# Reading the interface between a minibinder and a HAD hydrolase

A glutamine sits in a loop just past a helix bearing lysine and arginine, with a leucine close by. This patch belongs to our target, a HAD hydrolase (family IA, variant 1) from Bacillota.

Target sequence: MRKDILLFDLDGTLTDPKAGITRSVAFALDKAGIHVERLDDLCSFIGPPLKDMFMEQYHFNETQALQAIEDYRIYFKRQGMLENEAYPGIIELLADLREKGNTLLVATSKPEEFATKIMKHFQLDSYMLDICGATMDGSRSEKGDVIAYAVEKHQLPTERCVMIGDRRHDIIGAKKNGMLAIGVLYGYGSRKELQEAGADIIVENMQELHKVFDKGGFYG

Starting minibinder, 92 residues: MSFFDGLSSEEDKMYIKARLFSLNEEQLKELGKFLIENASEESVELFKKYFIEEMKYDDDEDFDYVKYYEALNKLVDDNLELLKEFFDKIYK

Computed backbone of the complex, before any changes:
């Protein structure tokens, strides 16, 4: 069966949020008394839920992690959101996919309000049926829950769906919902993490991602 | 010794923005006085807009994050050396 409903992660897949996310995390850590000398050491925060990363990487308890998220959002809202770049070639890919009759959505662990503003800023929103994200209060934050939300909201036949993302959480979330998953290496996840999560295809770059759809790699 | 010794102009701007977001209410008033005395009217108006809008606005869907981002960047770009001077005073 042809897979013609494509769900994209945002961070590390459509846009490169490195500057904005790492600076926002550094701001939160500084307020907690932790000084980070190299922002590149914070790239592990790109993708996973922030709460989990503060608790796992910096050993915050839940109260400290929630405060850090609040502090992160101070910098993120005011600067970090727009310290961001669309990946080269992404507009051409999305335009071609739409011209070929595919339905496109975003499924992101980023709060939906922020994801929507980012997508509008880069003028990527016009290609999407919907932009589905996390809630600000954390009641929906796991990638699998966001994907399930999109499926329920739009009554998506999951056998026609593919999730495209750069981190293990994208792959795991896809599999929880019975979807094929494409891992992209141009983002922030490793080949190992994508393979271990069960990615059905792993592509090196945007050109390889585009070719998957040209060759009918998802025809069954 | 200055906080900013050995940093590039872009690194300086990053640290200035982070420190601006950490100022308490009293420090923001002192910055306002400092800018009135030392910066252009345009810069004072940008500070007032950013400071006033921050104090009056809830974060909602209608907030123009792009204009806010551009205004803050312009304030910092136009006043980098003055802002570095201000923060050196606060920490000394």
């Amino acid at each position: 069966m042809r897979k013609d409903i494509l769900l994209f992660d945002l961070d590390g897949t459509l846009t490169d949020p490195k500057a904005g996310i790492t600076r926002s995390v550094a701001f939160a850590l500084d307020k907690a008394g932790i000084h980070v000398e190299r922002l590149d050491d914070l790239c592990s925060f790109i993708g996973p839920p922030l709460k989990d990363m503060f608790m796992e990487q910096y050993h915050f308890n839940e109260t400290q992690a929630l405060q850090a998220i609040e502090d992160y959002r101070i910098y993120f809202k005011r600067q970090g959101m727009l310290e961001n770049e669309a990946y080269p070639g992404i507009i051409e890919l999305l335009a071609d996919l739409r011209e070929k009759g595919n339905t496109l959505l975003v499924a992101t662990s980023k709060p939906e309000e922020f994801a929507t503003k980012i997508m509008k800023h880069f003028q990527l929103d016009s290609y999407m049926l919907d932009i589905c994200g996390a809630t600000m209060d954390g009641s929906r934050s796991e990638k699998g829950d966001v994907i399930a939300y999109a499926v329920e909201k739009h009554q998506l036949p999951t056998e026609r769906c593919v999730m495209i993302g750069d981190r293990r959480h994208d792959i795991i979330g896809a599999k929880k919902n019975g979807m094929l998953a494409i891992g992209v290496l141009y983002g922030y996840g490793s080949r190992k993490e994508l393979q271990e999560a069960g990615a059905d295809i792993i592509v090196e770059n945007m050109q390889e991602l585009h070719k998957v759809f040209d060759k009918g790699g998802f025809y069954g | 010794m200055s906080f900013f010794d050995g940093l590039s102009s872009e690194e300086d701007k990053m640290y200035i923005k982070a420190r601006l977001f950490s100022l308490n209410e009293e420090q923001l008033k002192e910055l306002g006085k400092f800018l009135i005395e030392n910066a252009s009217e345009e810069s004072v108006e940008l500070f007032k807009k950013y400071f006033i809008e921050e104090m009056k606005y809830d974060d909602d869907e209608d907030f123009d994050y792009v204009k806010y981002y551009e205004a803050l960047n312009k304030l910092v770009d136009d006043n980098l050396e003055l802002l570095k001077e201000f923060f050196d005073k606060i920490y000394k």

Every structure and binding effect here is computed rather than measured.

The glutamine is target Q79, initially touched by binder K17 and F21 from helix 1, and Y69 and L72 from helix 4. A binder loop reaches target K77 and K117. Each variant is made from, and compared with, the incumbent, the best design so far.

## E54D+Y69D

What happens with aspartates in helices 3 and 4? Computed binding falls steeply, and the start remains the incumbent. Binder E54 has no steady target contact, whereas Y69 rests against target Q79 and L82. Losing that ring is the likelier cause, though the changes come together and the variant cannot be placed reliably.

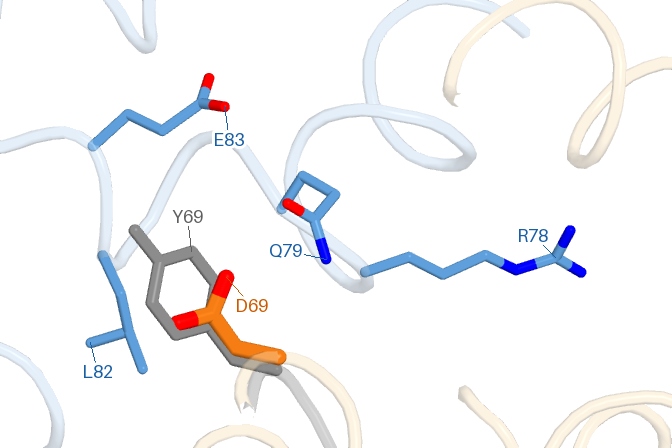
Y69D, laid onto the incumbent's pose, with the old side chain gray, the new one orange, and target R78, Q79, L82 and E83 blue. Throughout, dashed lines are the polar contacts of just the one model drawn; a bond that most other predictions lack is treated as absent in the text.

## Y68W

How does a larger ring fare in helix 4? By the model, this variant is far less likely to bind. Binder Y68 lies against target R78. Tryptophan may be too bulky there, but no dependable pose confirms this.

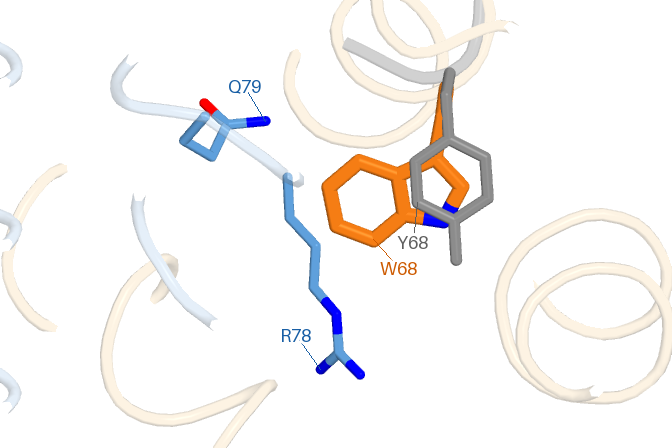
Y68W, overlaid on the incumbent's pose, beside target R78 and Q79.

## M14F

And an aromatic ring in helix 1? The change is predicted to be strongly beneficial and is carried forward. Binder M14 touches only target R23, while phenylalanine also reaches A26 and Y75. A rigid, flat side chain plausibly covers this helical surface better than flexible methionine.

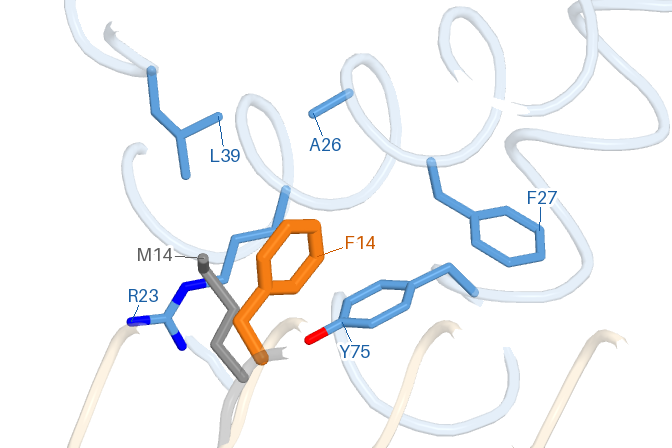
M14F among target R23, A26, F27 and Y75.

## F14T+Y69W

Suppose binder position 14 shrinks while 69 grows? We expect a much weaker binder, so neither change stays. The incumbent's F14 meets target R23, A26 and Y75, and its Y69 meets Q79 and L82; the variant has no trustworthy pose. Threonine may cover too little, tryptophan may crowd, or both.

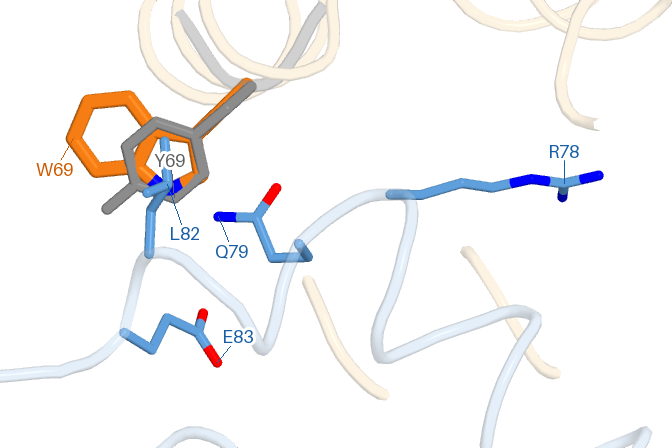
Y69W near target R78, Q79, L82 and E83.

## Y65P+Y69I

What if proline and isoleucine replace these helix 4 tyrosines? Computed binding drops sharply. Binder Y65 lies against target M81 and K117, whereas proline only grazes K117 and may disturb the helix. Binder I69 keeps target Q79 and L82 and adds R78, but binder K17 loses its hydrogen bond to Q79 and salt bridge to E83. Proline is a reasonable suspect, though untested alone.

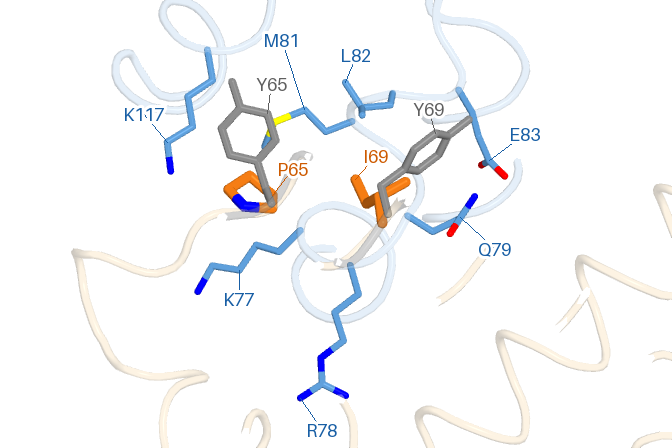
Y65P+Y69I with target R78, Q79, M81, L82 and K117.

## Y68W+N73M

Does tryptophan behave differently with methionine farther along helix 4? The pair is predicted to be severely deleterious, and its placement is uncertain. The incumbent's Y68 contacts target R78, while its N73 merely brushes Q79. The earlier Y68W result suggests that tryptophan is enough to explain the loss.

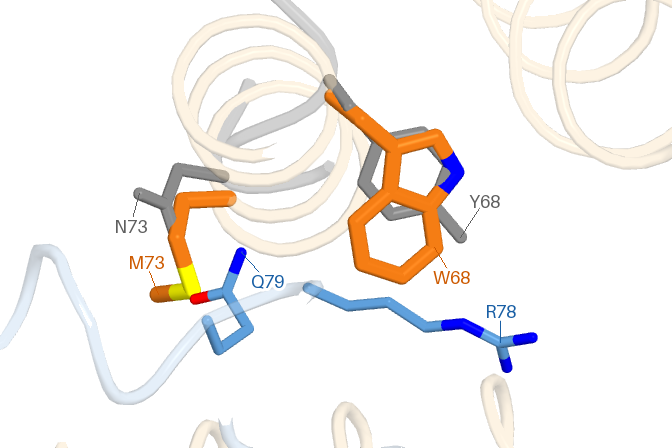
Y68W+N73M, superimposed on the incumbent's pose, near target R78 and Q79.

## K17Y+E37K

What comes of removing a lysine from helix 1 and adding one to helix 2? Computed binding is about level, and the incumbent stays. Binder Y17 still touches target Q79 but lacks lysine's hydrogen bond to it and salt bridge to E83. Binder position 37 makes no steady contact either way. New links, from binder E10 to target R23 and binder N73 to target Q79, may compensate.

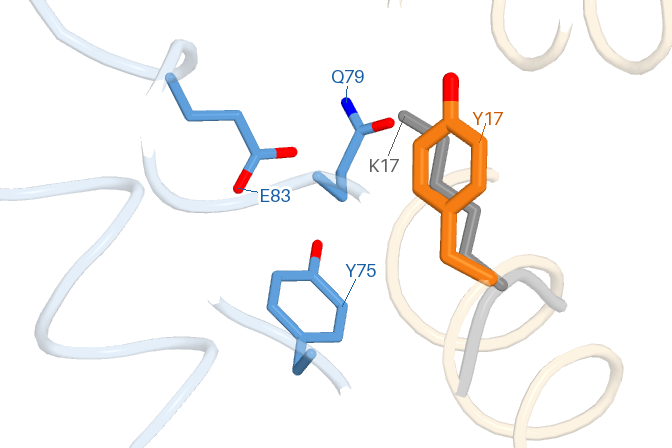
K17Y beside target Y75, Q79 and E83.

## M55L

Does leucine differ from methionine in helix 3? The change is predicted to be neutral and is not kept. Both side chains lean on target R78, presumably offering similar nonpolar surface to its long stem.

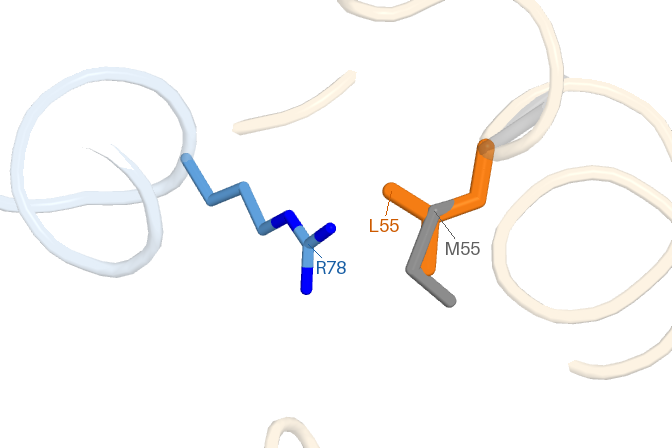
M55L next to target R78.

## D58I

What if a loop aspartate becomes hydrophobic? This variant is expected to be a stronger binder and becomes the incumbent. Binder D58 makes a salt bridge with target R78 and a backbone hydrogen bond to K77. Isoleucine instead nestles against both, and binder Y69 gains contact with target E83. Lysine and arginine have hydrocarbon stems, and covering them may be worth more than a charge pair competing with water.

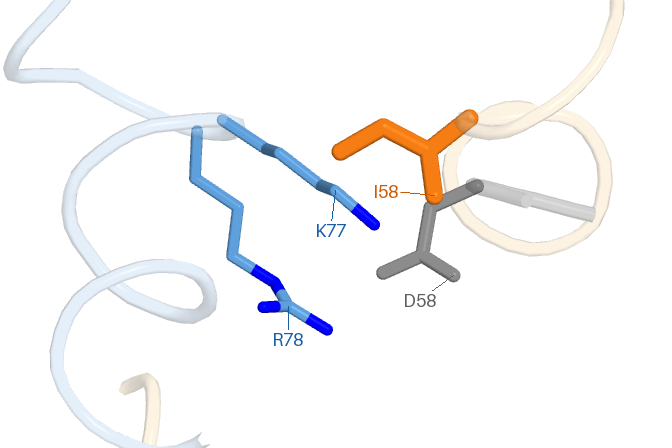
D58I with target K77 and R78.

## D59W+D60E

How do the neighboring aspartates respond to replacement? Computed binding goes far down. Binder W59 touches target K77, E113 and F114 but gives up aspartate's salt bridge to K77, while binder position 60 skims target K117 either way. Binder V66 also loses target L82. The charge at 59 may matter more than added surface, though the pair leaves this unresolved.

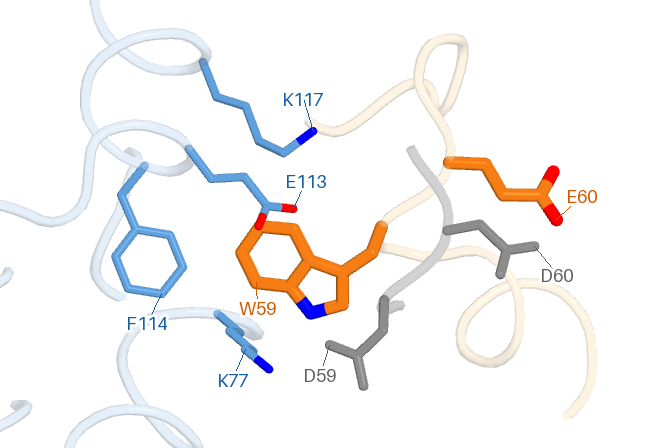
D59W+D60E near target K77, E113, F114 and K117.

## M55I+L72T

What about side chains that branch near the backbone, in helices 3 and 4? The model makes this variant more likely to bind, and both changes are kept. Binder I55 still meets target R78, and T72 still meets Q79. Backbone hydrogen bonds form from binder E61 to target K117 and binder Y69 to target Q79, while some packing disappears, including binder I58 against target R78. The interface may settle differently, but neither change can be credited alone.

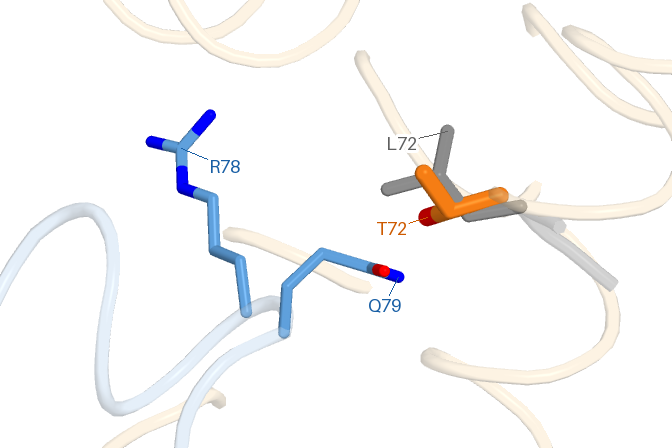
L72T beside target R78 and Q79.

## I58V

Does one carbon fewer matter in the loop? Computed binding hardly moves, so isoleucine stays. Valine retains the contact with target K77, apparently covering enough of it.

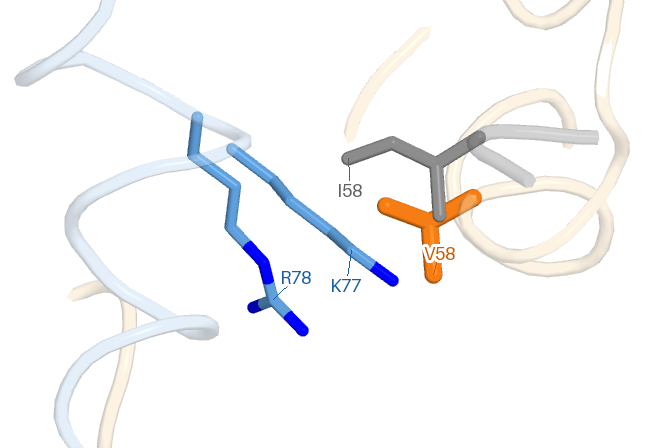
I58V near target K77 and R78.

## Y68M

Does binder position 68 need a ring? Methionine is predicted to be neutral, leaving the incumbent in place. It lies against target R78 as tyrosine does. Binder I58 regains that arginine, perhaps offsetting the hydrogen bonds that binder K17 and Y69 lose to target Q79.

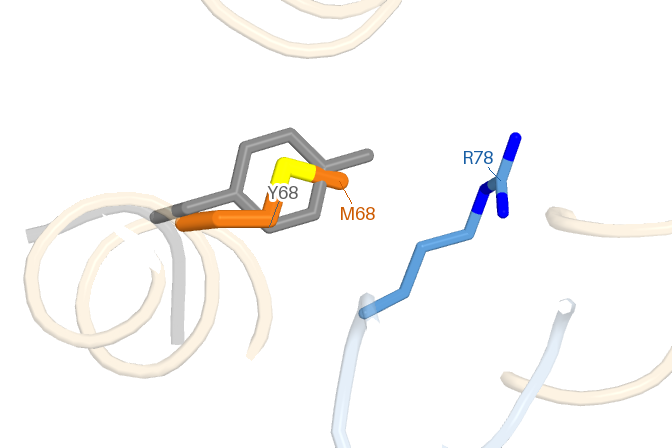
Y68M alongside target R78.

## Y68F

What does that tyrosine's hydroxyl contribute? By the model, the variant is about as likely to bind, and it is not adopted. Phenylalanine keeps the contact with target R78, although binder I55 loses its own. The hydroxyl appears dispensable.

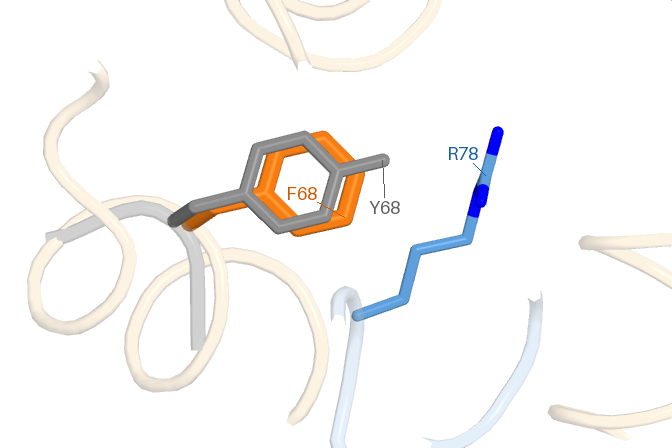
Y68F beside target R78.

## T72L+N73Q

Suppose leucine returns to helix 4, with glutamine next door? A much weaker binder is expected. Binder L72 still touches target Q79, and Q73, like asparagine, scarcely reaches it. The backbone hydrogen bonds of binder E61 and Y69 vanish, suggesting a shifted fit that cannot be assigned to either change.

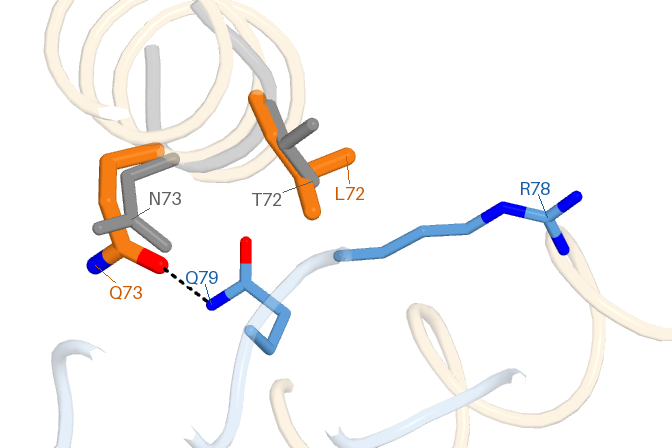
T72L+N73Q with target R78 and Q79.

## T72I

And isoleucine in place of that threonine? Computed binding is essentially unchanged, so threonine stays. Binder I72 only grazes target Q79, and binder Y69 loses its backbone bond there. Meanwhile binder F14 reaches target L39, and binder K17 pairs with target E83. The branching that threonine and isoleucine share may matter more than the hydroxyl.

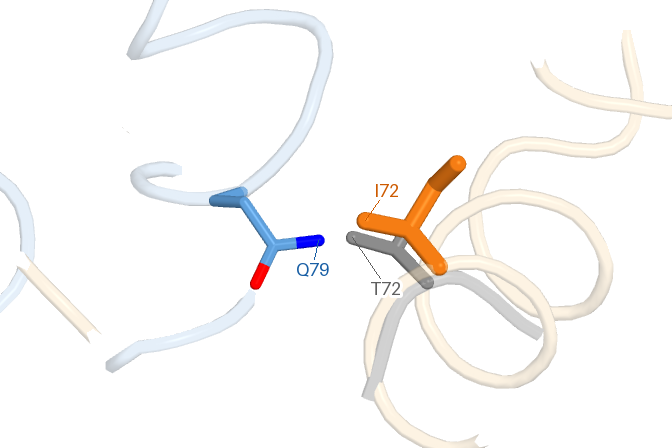
T72I near target Q79.

## M14F+M55I+D58I+L72T

The best design overall carries these changes and is predicted to bind far better than the start, with a confidently modelled interface.

Final sequence: MSFFDGLSSEEDKFYIKARLFSLNEEQLKELGKFLIENASEESVELFKKYFIEEIKYIDDEDFDYVKYYEATNKLVDDNLELLKEFFDKIYK

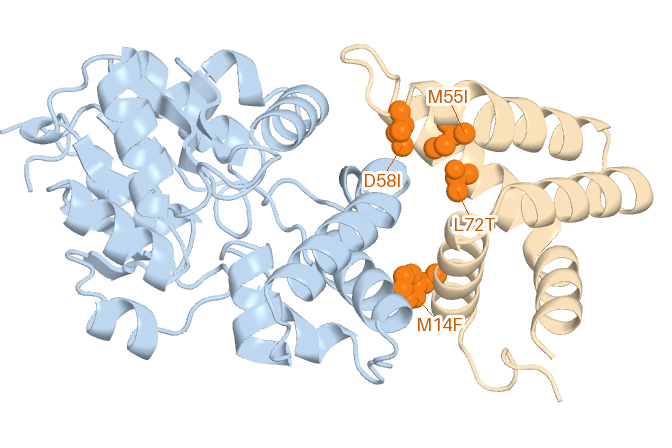
The whole final complex, with the target pale blue, the binder pale orange, and side chains differing from the start as orange spheres.

What does this target want from a binder? In helix 1, the predictions favor phenylalanine at 14, against target R23 and Y75. Binder F21 spans target F27, Y75, R78 and Q79, though it is never varied.

Around target K77 and R78, they favor moderate nonpolar side chains: isoleucine or valine at binder 58, an aliphatic residue at 55, and tyrosine, phenylalanine or methionine at 68. On the less certain evidence of paired changes, they favor keeping binder D59 opposite target K77, Y65 against M81 and K117, and Y69 against Q79 and L82, with threonine or isoleucine at binder 72.

The predictions argue against tryptophan at binder 68, and against combinations that remove the tyrosines at 65 and 69 or the charge at 59. A larger side chain touching more of the target does not by itself raise computed binding.